Side-chain replacements in a minibinder against transcription factor E

The target was the HTH TFE/IIEalpha-type domain of transcription factor E from Saccharolobus solfataricus.

Target sequence: AEDLFINLAKSLLGDDVIDVLRILLDKGTEMTDEEIANQLNIKVNDVRKKLNLLEEQGFVSYRKTRDKDSGWFIYYWKPNIDQIN

Starting binder sequence: NKLELSRLEVKRWVRNVAISIKKGKASLRTLLNILREFKREMRKSSFALFIKLLKKEVPKNKAVKKVIRKVEAEPSQ

Predicted structure:
Amino acid sequence: AEDLFINLAKSLLGDDVIDVLRILLDKGTEMTDEEIANQLNIKVNDVRKKLNLLEEQGFVSYRKTRDKDSGWFIYYWKPNIDQIN
Amino acid sequence: NKLELSRLEVKRWVRNVAISIKKGKASLRTLLNILREFKREMRKSSFALFIKLLKKEVPKNKAVKKVIRKVEAEPSQ
């Protein structure tokens, strides 16, 4: 299912977002934008742009949590596909 | 070895395609290529459900309906 899901995203959004989507699929758990950027060795701002494109078309979702100590929001991203064991 | 999707998975993928159609971002050629790949890679039941639900999501789009009819009429590989 994941290969076809990737091809669907590629067809609708182009190749540039796929490295982010693939990392999320391979991880199997939620990731922050910083974690994704570290794993891909690219700038966090570039990851955020790709995540927003993916989210607009329904391929990924996030939840946000306020860190009560710092007051900042932390965004955790996941792909919109059920991962079946 | 053809892929079978649950009803929920089919609904999600229909929504991905429908969003692009409704925003005017997906060309008919892009849709044609997506549907050809899905017909090739999915079990017949999953593809039939995908088509049924896609028609419901964009019911007044005559161009999309023509693309669907074209893919349905093509021989299987």

Every complex described here was a computed model, and every binding outcome was predicted from those models rather than measured.

The first step, I34M in helix 2 of the binder, was strongly disfavored by the calculation. I34 had rested against target L8, S11 and L12, whereas the methionine variant could not be placed reliably on the target. A compact, branched side chain may suit this helical surface better than a long, flexible one. The starting design remained the parent sequence.

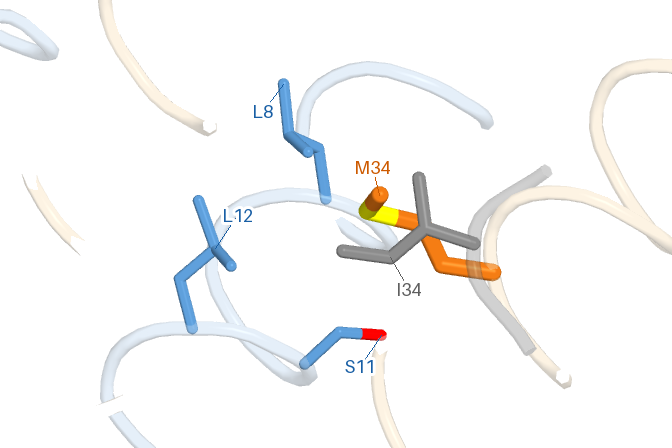
I34M beside target L8, S11 and L12, with the old side chain gray, the new one orange and target residues blue. Throughout, dashed lines are the polar contacts of just the one model drawn; a bond that most other predictions lack is treated as absent in the text.

Step 2 combined L3Y/N16V/I34F, and the calculation disfavored it. In the binder, Y3 left target A1 and L4 to hydrogen-bond with N85. V16 stayed against target L8 and F59 but lacked the amide that had bonded to the backbone of Q57 and G58. F34 touched target L4 and L8, giving up S11 and L12. Any of these changes could have contributed, and none was kept.

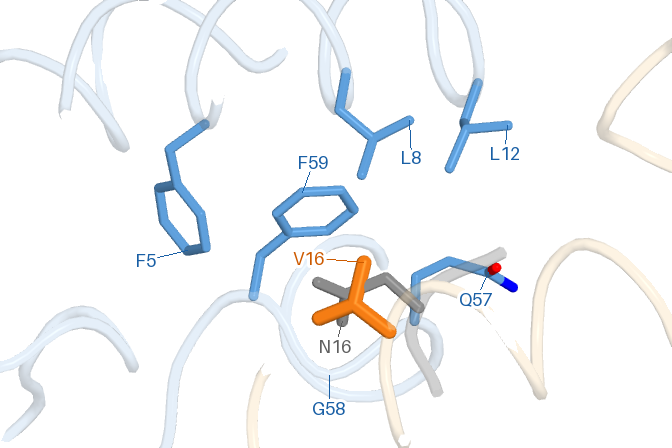
N16V with target F5, L8, L12, Q57, G58 and F59.

I19D, in helix 1, was disfavored in step 3. Isoleucine had lain against target Q57, which the shorter, charged aspartate hardly reached. Binder N16 also lost its hydrogen bonds to the backbone of target Q57 and G58. New contacts elsewhere, including binder K23 with target E56, apparently did not compensate, and I19 stayed.

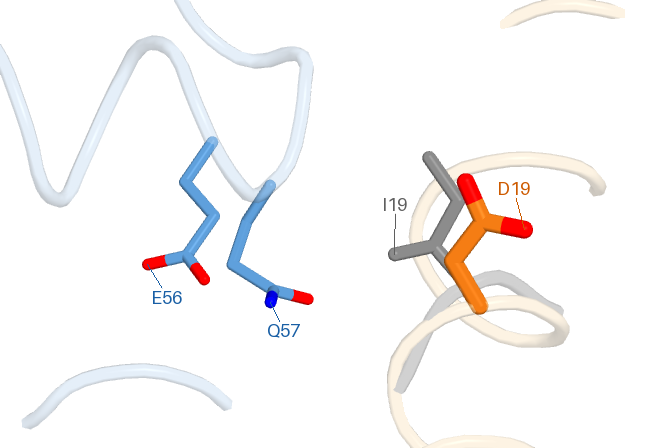
I19D near target E56 and Q57.

Step 4 introduced L8R in binder helix 1 and was slightly favored. The leucine had made no lasting contact, while arginine formed a salt bridge with target D82, and binder E9 also came against that residue. Pairing a long, positive side chain with the carboxylate plausibly explained the small gain. L8R entered the parent sequence.

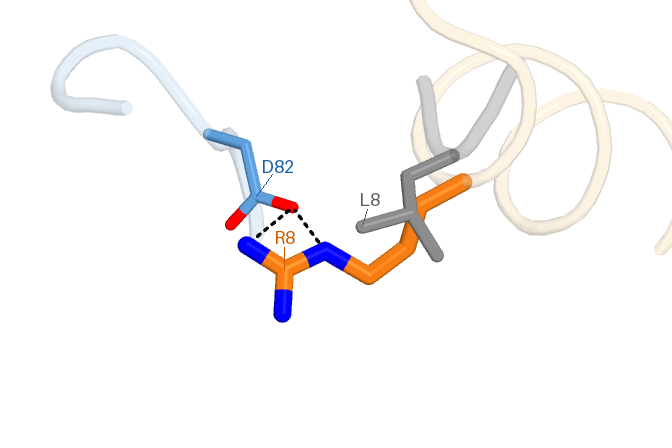
L8R and target D82.

The calculation strongly disfavored W13F/T30S/E37W in step 5. In the parent sequence, W13 had covered target L4, F5 and L8, T30 had touched target S11, and E37 had met target L4 and hydrogen-bonded to N7. The variant gave no dependable arrangement with the target, so its contacts could not single out a cause. All three replacements were dropped.

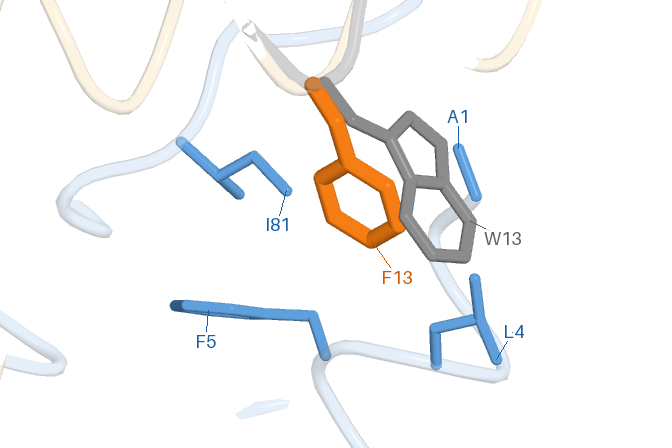
W13F with target A1, L4, F5 and I81, the old binder overlaid on the new pose.

Step 6, R8S/W13F/M42F, was disfavored and set aside. Serine at binder position 8 removed the salt bridge to target D82. Binder F13 still reached target L4, F5 and L8, and binder F42 still met target L4. The lost charge pair was a possible cause, although the altered shapes at the other two positions could also have mattered.

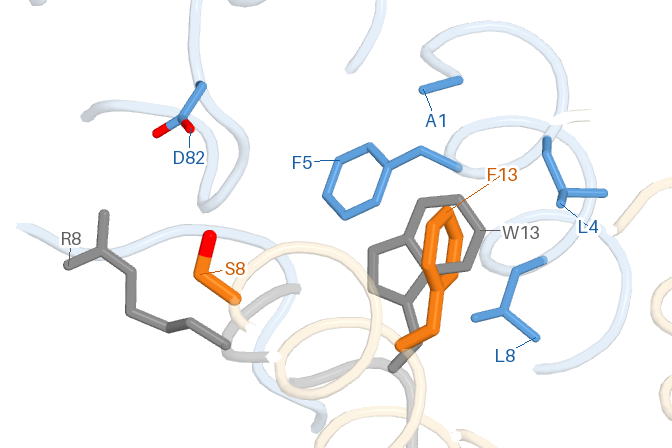
W13F and R8S with target A1, L4, F5, L8 and D82.

R8Y followed in step 7 and was disfavored by the calculation. Tyrosine only grazed target D82 and, being neutral, could not replace the salt bridge. This suggested that charge, more than bulk, made arginine useful here. The parent sequence retained R8.

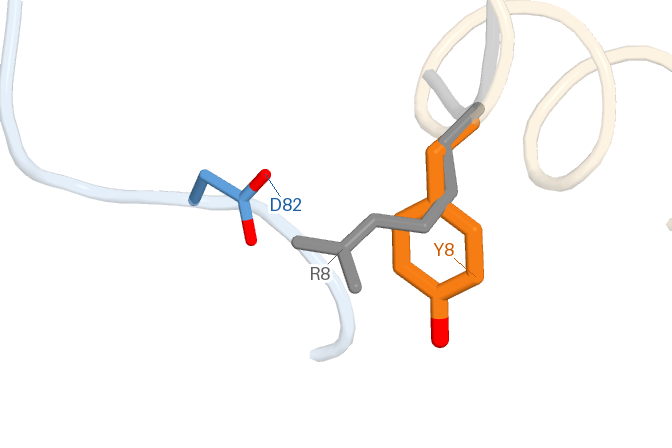
R8Y beside target D82.

In step 8, the calculation favored W13Y in helix 1. Tyrosine preserved the contacts with target L4, F5 and L8 and added hydrogen bonds to the backbone of target A1 and F5. Binder L3 also gained contact with target L4, and binder V17 with target L8. The smaller ring may have let the helices settle together more closely. W13Y was carried forward.

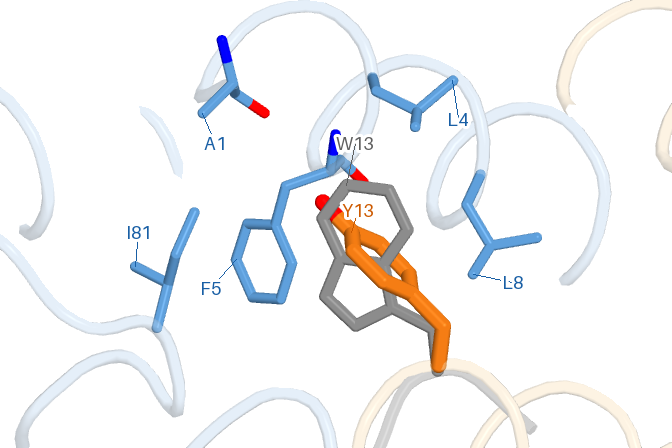
W13Y among target A1, L4, F5, L8 and I81.

N16P, the replacement in step 9, was strongly disfavored. Binder N16 had touched target L8 and F59 and bonded to the backbone of Q57 and G58, but no trustworthy pose emerged with proline. Proline cannot donate those hydrogen bonds and can bend a helix, changes that this particular parent sequence may have been unable to absorb. N16 remained.

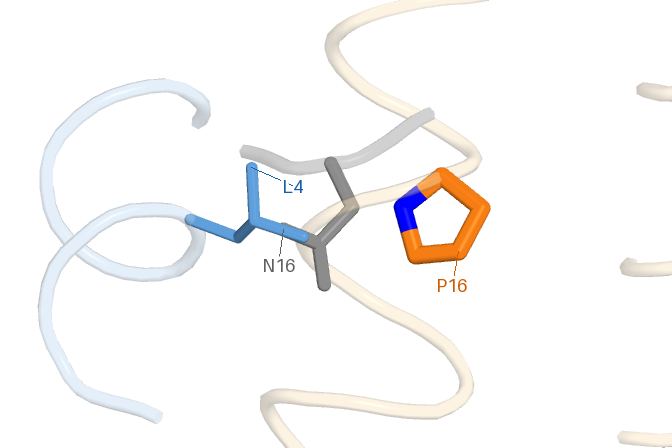
N16P and target L4, with the old binder superposed on the new pose.

Step 10 tested M42F alone, and it was disfavored. Either side chain at this binder loop position touched target L4. With phenylalanine, however, binder L3 lost target A1 and L4, and binder R12 lost its salt bridge to target D82. The rigid ring may have disturbed the fit around target L4, so methionine was retained.

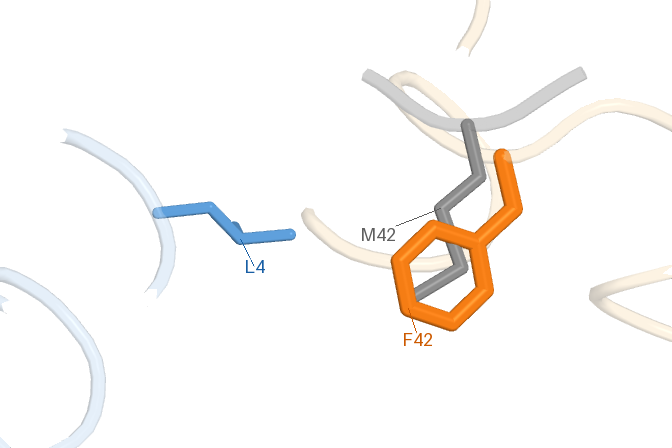
M42F against target L4.

N16S made no appreciable difference in step 11 and was not adopted. Serine kept the contact with target F59 and the bond to the Q57 backbone, but let go of L8 and G58. A new hydrogen bond from binder S20 to target Q57 may have helped offset the losses. The full set of asparagine contacts thus appeared dispensable.

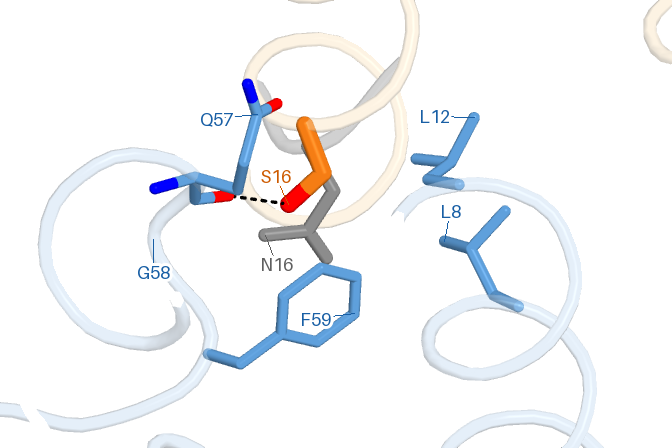
N16S with target L8, L12, Q57, G58 and F59.

Step 12, S20A in helix 1, was favored by the calculation. Alanine touched target L12 as serine had, and its backbone now hydrogen-bonded to target Q57. A methyl group is a better chemical match for leucine than a hydroxyl is, and alanine also supports helices, so either property could have helped. S20A joined the parent sequence.

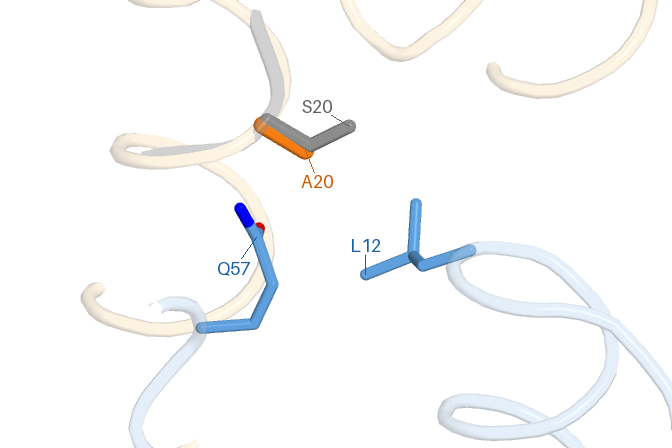
S20A beside target L12 and Q57.

N16P was tried again in step 13 and was neither favored nor disfavored. Proline sat against target L8 and F59 without the asparagine's hydrogen bonds. Binder Y13 lost its contact with target L8 and its bond to the F5 backbone, while binder R12 gained target N80 and I81. Only S20A distinguished this variant from that of step 9, suggesting that alanine one turn away made proline tolerable. The parent sequence was unchanged.

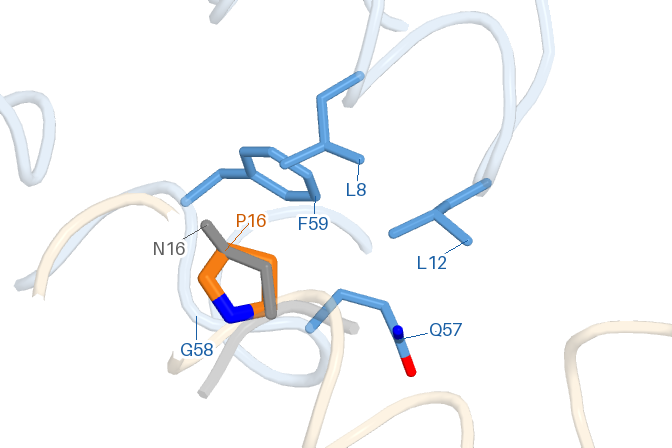
N16P with target L8, L12, Q57, G58 and F59.

Step 14 brought Y13F/N16P/A26V, which the calculation favored. Binder F13 kept target L4 and F5, exchanged L8 for I81, and gave up the tyrosine's hydrogen bond. P16 covered target L8 and F59. In the binder loop, V26 rested on target L12, which alanine had scarcely reached. The more hydrophobic face plausibly suited these nonpolar residues. Proline alone had been neutral, but the gain could not be assigned to any one replacement. All three were carried forward.

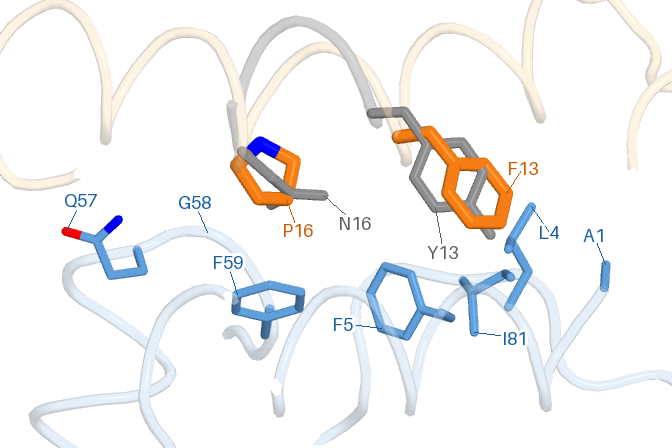
Y13F and N16P with target A1, L4, F5, Q57, G58, F59 and I81.

R12A in helix 1 was favored in step 15. Arginine had touched target N80 and I81 and bonded to the N80 backbone, whereas alanine kept only I81. Meanwhile binder R15 came against target G58, and the backbone of binder P16 hydrogen-bonded to target Q57. Removing a long side chain may have seated the helix better, outweighing the lost bond. The parent sequence took up A12.

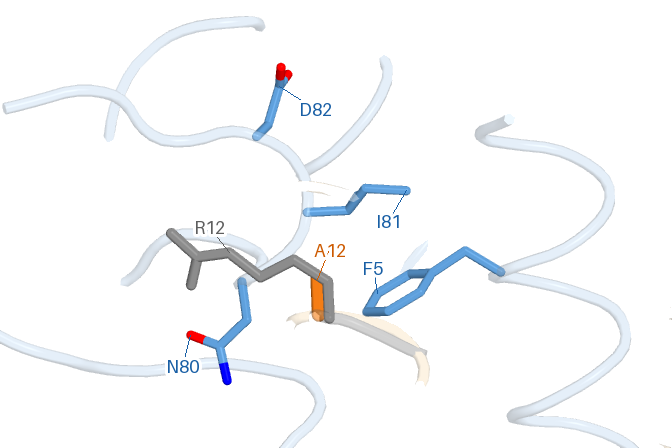
R12A near target F5, N80, I81 and D82.

The calculation disfavored R15Y/I19H/V26M in step 16. Binder Y15 lost the contact with target G58, H19 kept target Q57 and added a bond to the E56 backbone, and M26 stayed on target L12. Elsewhere, binder P16 lost its bond to target Q57, and binder I34 came off target L12, perhaps displaced by the longer methionine. The causes were not separable, and the set was discarded.

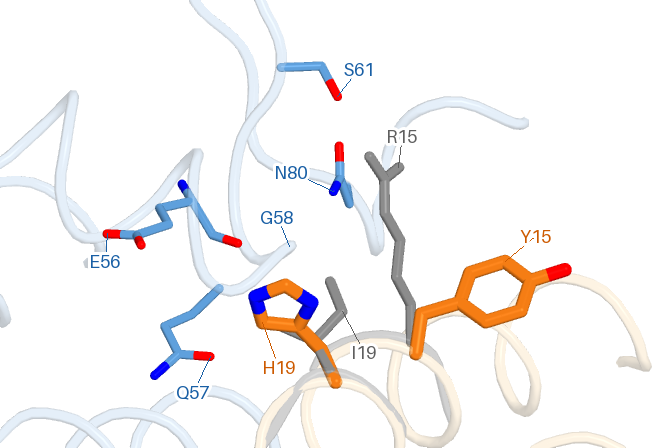
I19H and R15Y with target E56, Q57, G58, S61 and N80.

Step 17, A12W/V17L/F38L, was disfavored. Binder W12 spread across target F5, I81 and D82, but binder F13 lost target I81 and binder R15 lost target G58. L17 gave up the valine's contact with target L8 and only brushed L12, while L38 kept target L4 without L8. Added bulk on helix 1 may have shifted its fit, and the parent sequence stood.

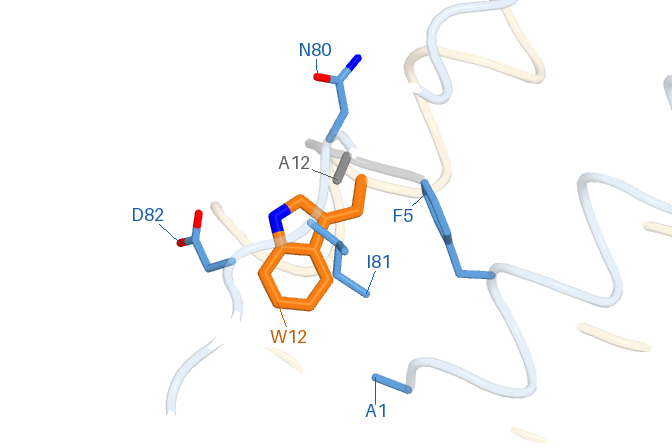
A12W among target A1, F5, N80, I81 and D82.

F38L alone, in step 18, left the prediction essentially unchanged. The smaller side chain in helix 2 again held target L4 and released target L8. That loss seemed to cost little, pointing to A12W, V17L or the combination as the trouble in the previous step. F38 was kept.

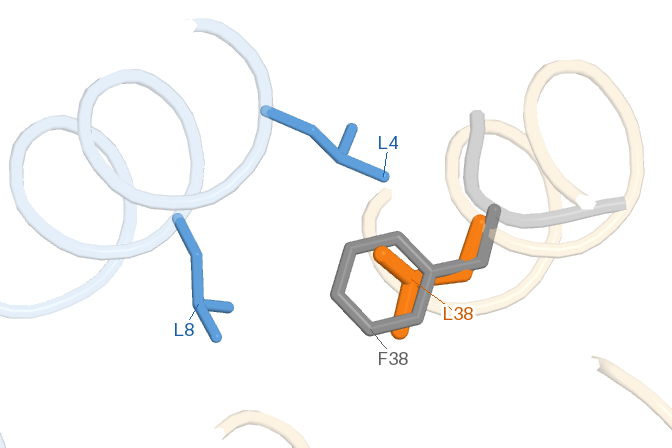
F38L beside target L4 and L8.

In step 19, the calculation was indifferent to A73K. Neither alanine nor lysine at this position in binder helix 4 made a persistent contact with the target, consistent with the lack of effect. The replacement was not retained.

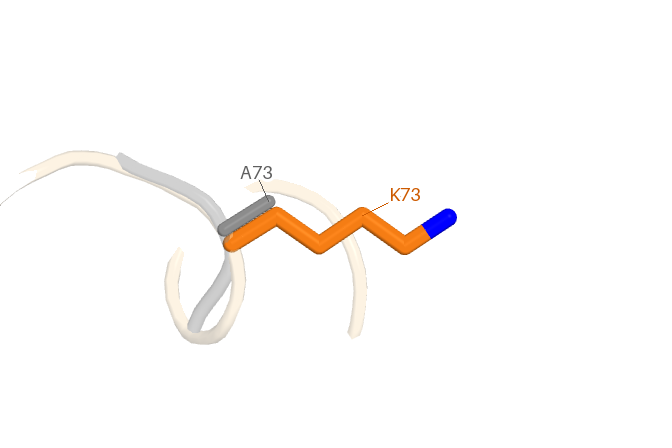
A73K, with no target residue near enough to be drawn.

The best design overall was the parent sequence from step 15, carrying L8R/R12A/W13F/N16P/S20A/A26V relative to the start. The calculation strongly favored it over the starting design, and its interface was predicted with confidence.

Final binder sequence: NKLELSRREVKAFVRPVAIAIKKGKVSLRTLLNILREFKREMRKSSFALFIKLLKKEVPKNKAVKKVIRKVEAEPSQ

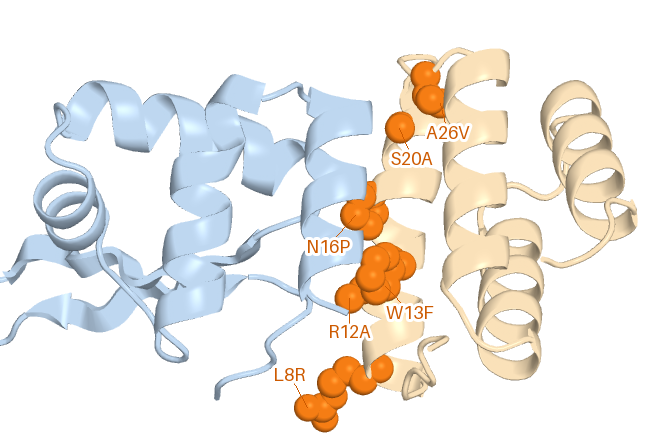
The whole final complex, with the target pale blue, the binder pale orange and side chains that differ from the start as orange spheres.

Taken together, the predictions favored a largely hydrophobic binder face over target L4, F5, L8, L12, F59 and I81. On binder helix 1, this meant alanines at 12 and 20 and an aromatic ring at 13, where tyrosine outdid tryptophan and phenylalanine was favored together with P16 and loop residue V26. Binder V17 lay against target L8, and I19 against target Q57. On helix 2, branched I34 spanned target L8, S11 and L12, while position 38 accepted phenylalanine or leucine. Binder L3, E37, E41 and M42 surrounded target L4.

Polar contacts complemented this face, joining binder K23 to target E56, binder E37 to target N7, and the binder backbone at 16 to target Q57. Arginine at binder position 8 was slightly favored when introduced, although its salt bridge was not among the final contacts. The predictions argued against methionine at 34, aspartate at 19, phenylalanine at 42, tyrosine at 8, and proline at 16 while serine occupied 20. Larger residues at 12 and 17 also looked unpromising, though W12 and L17 were only tested together. Close fit of modest side chains appeared to matter more than added bulk or extra hydrogen bonds.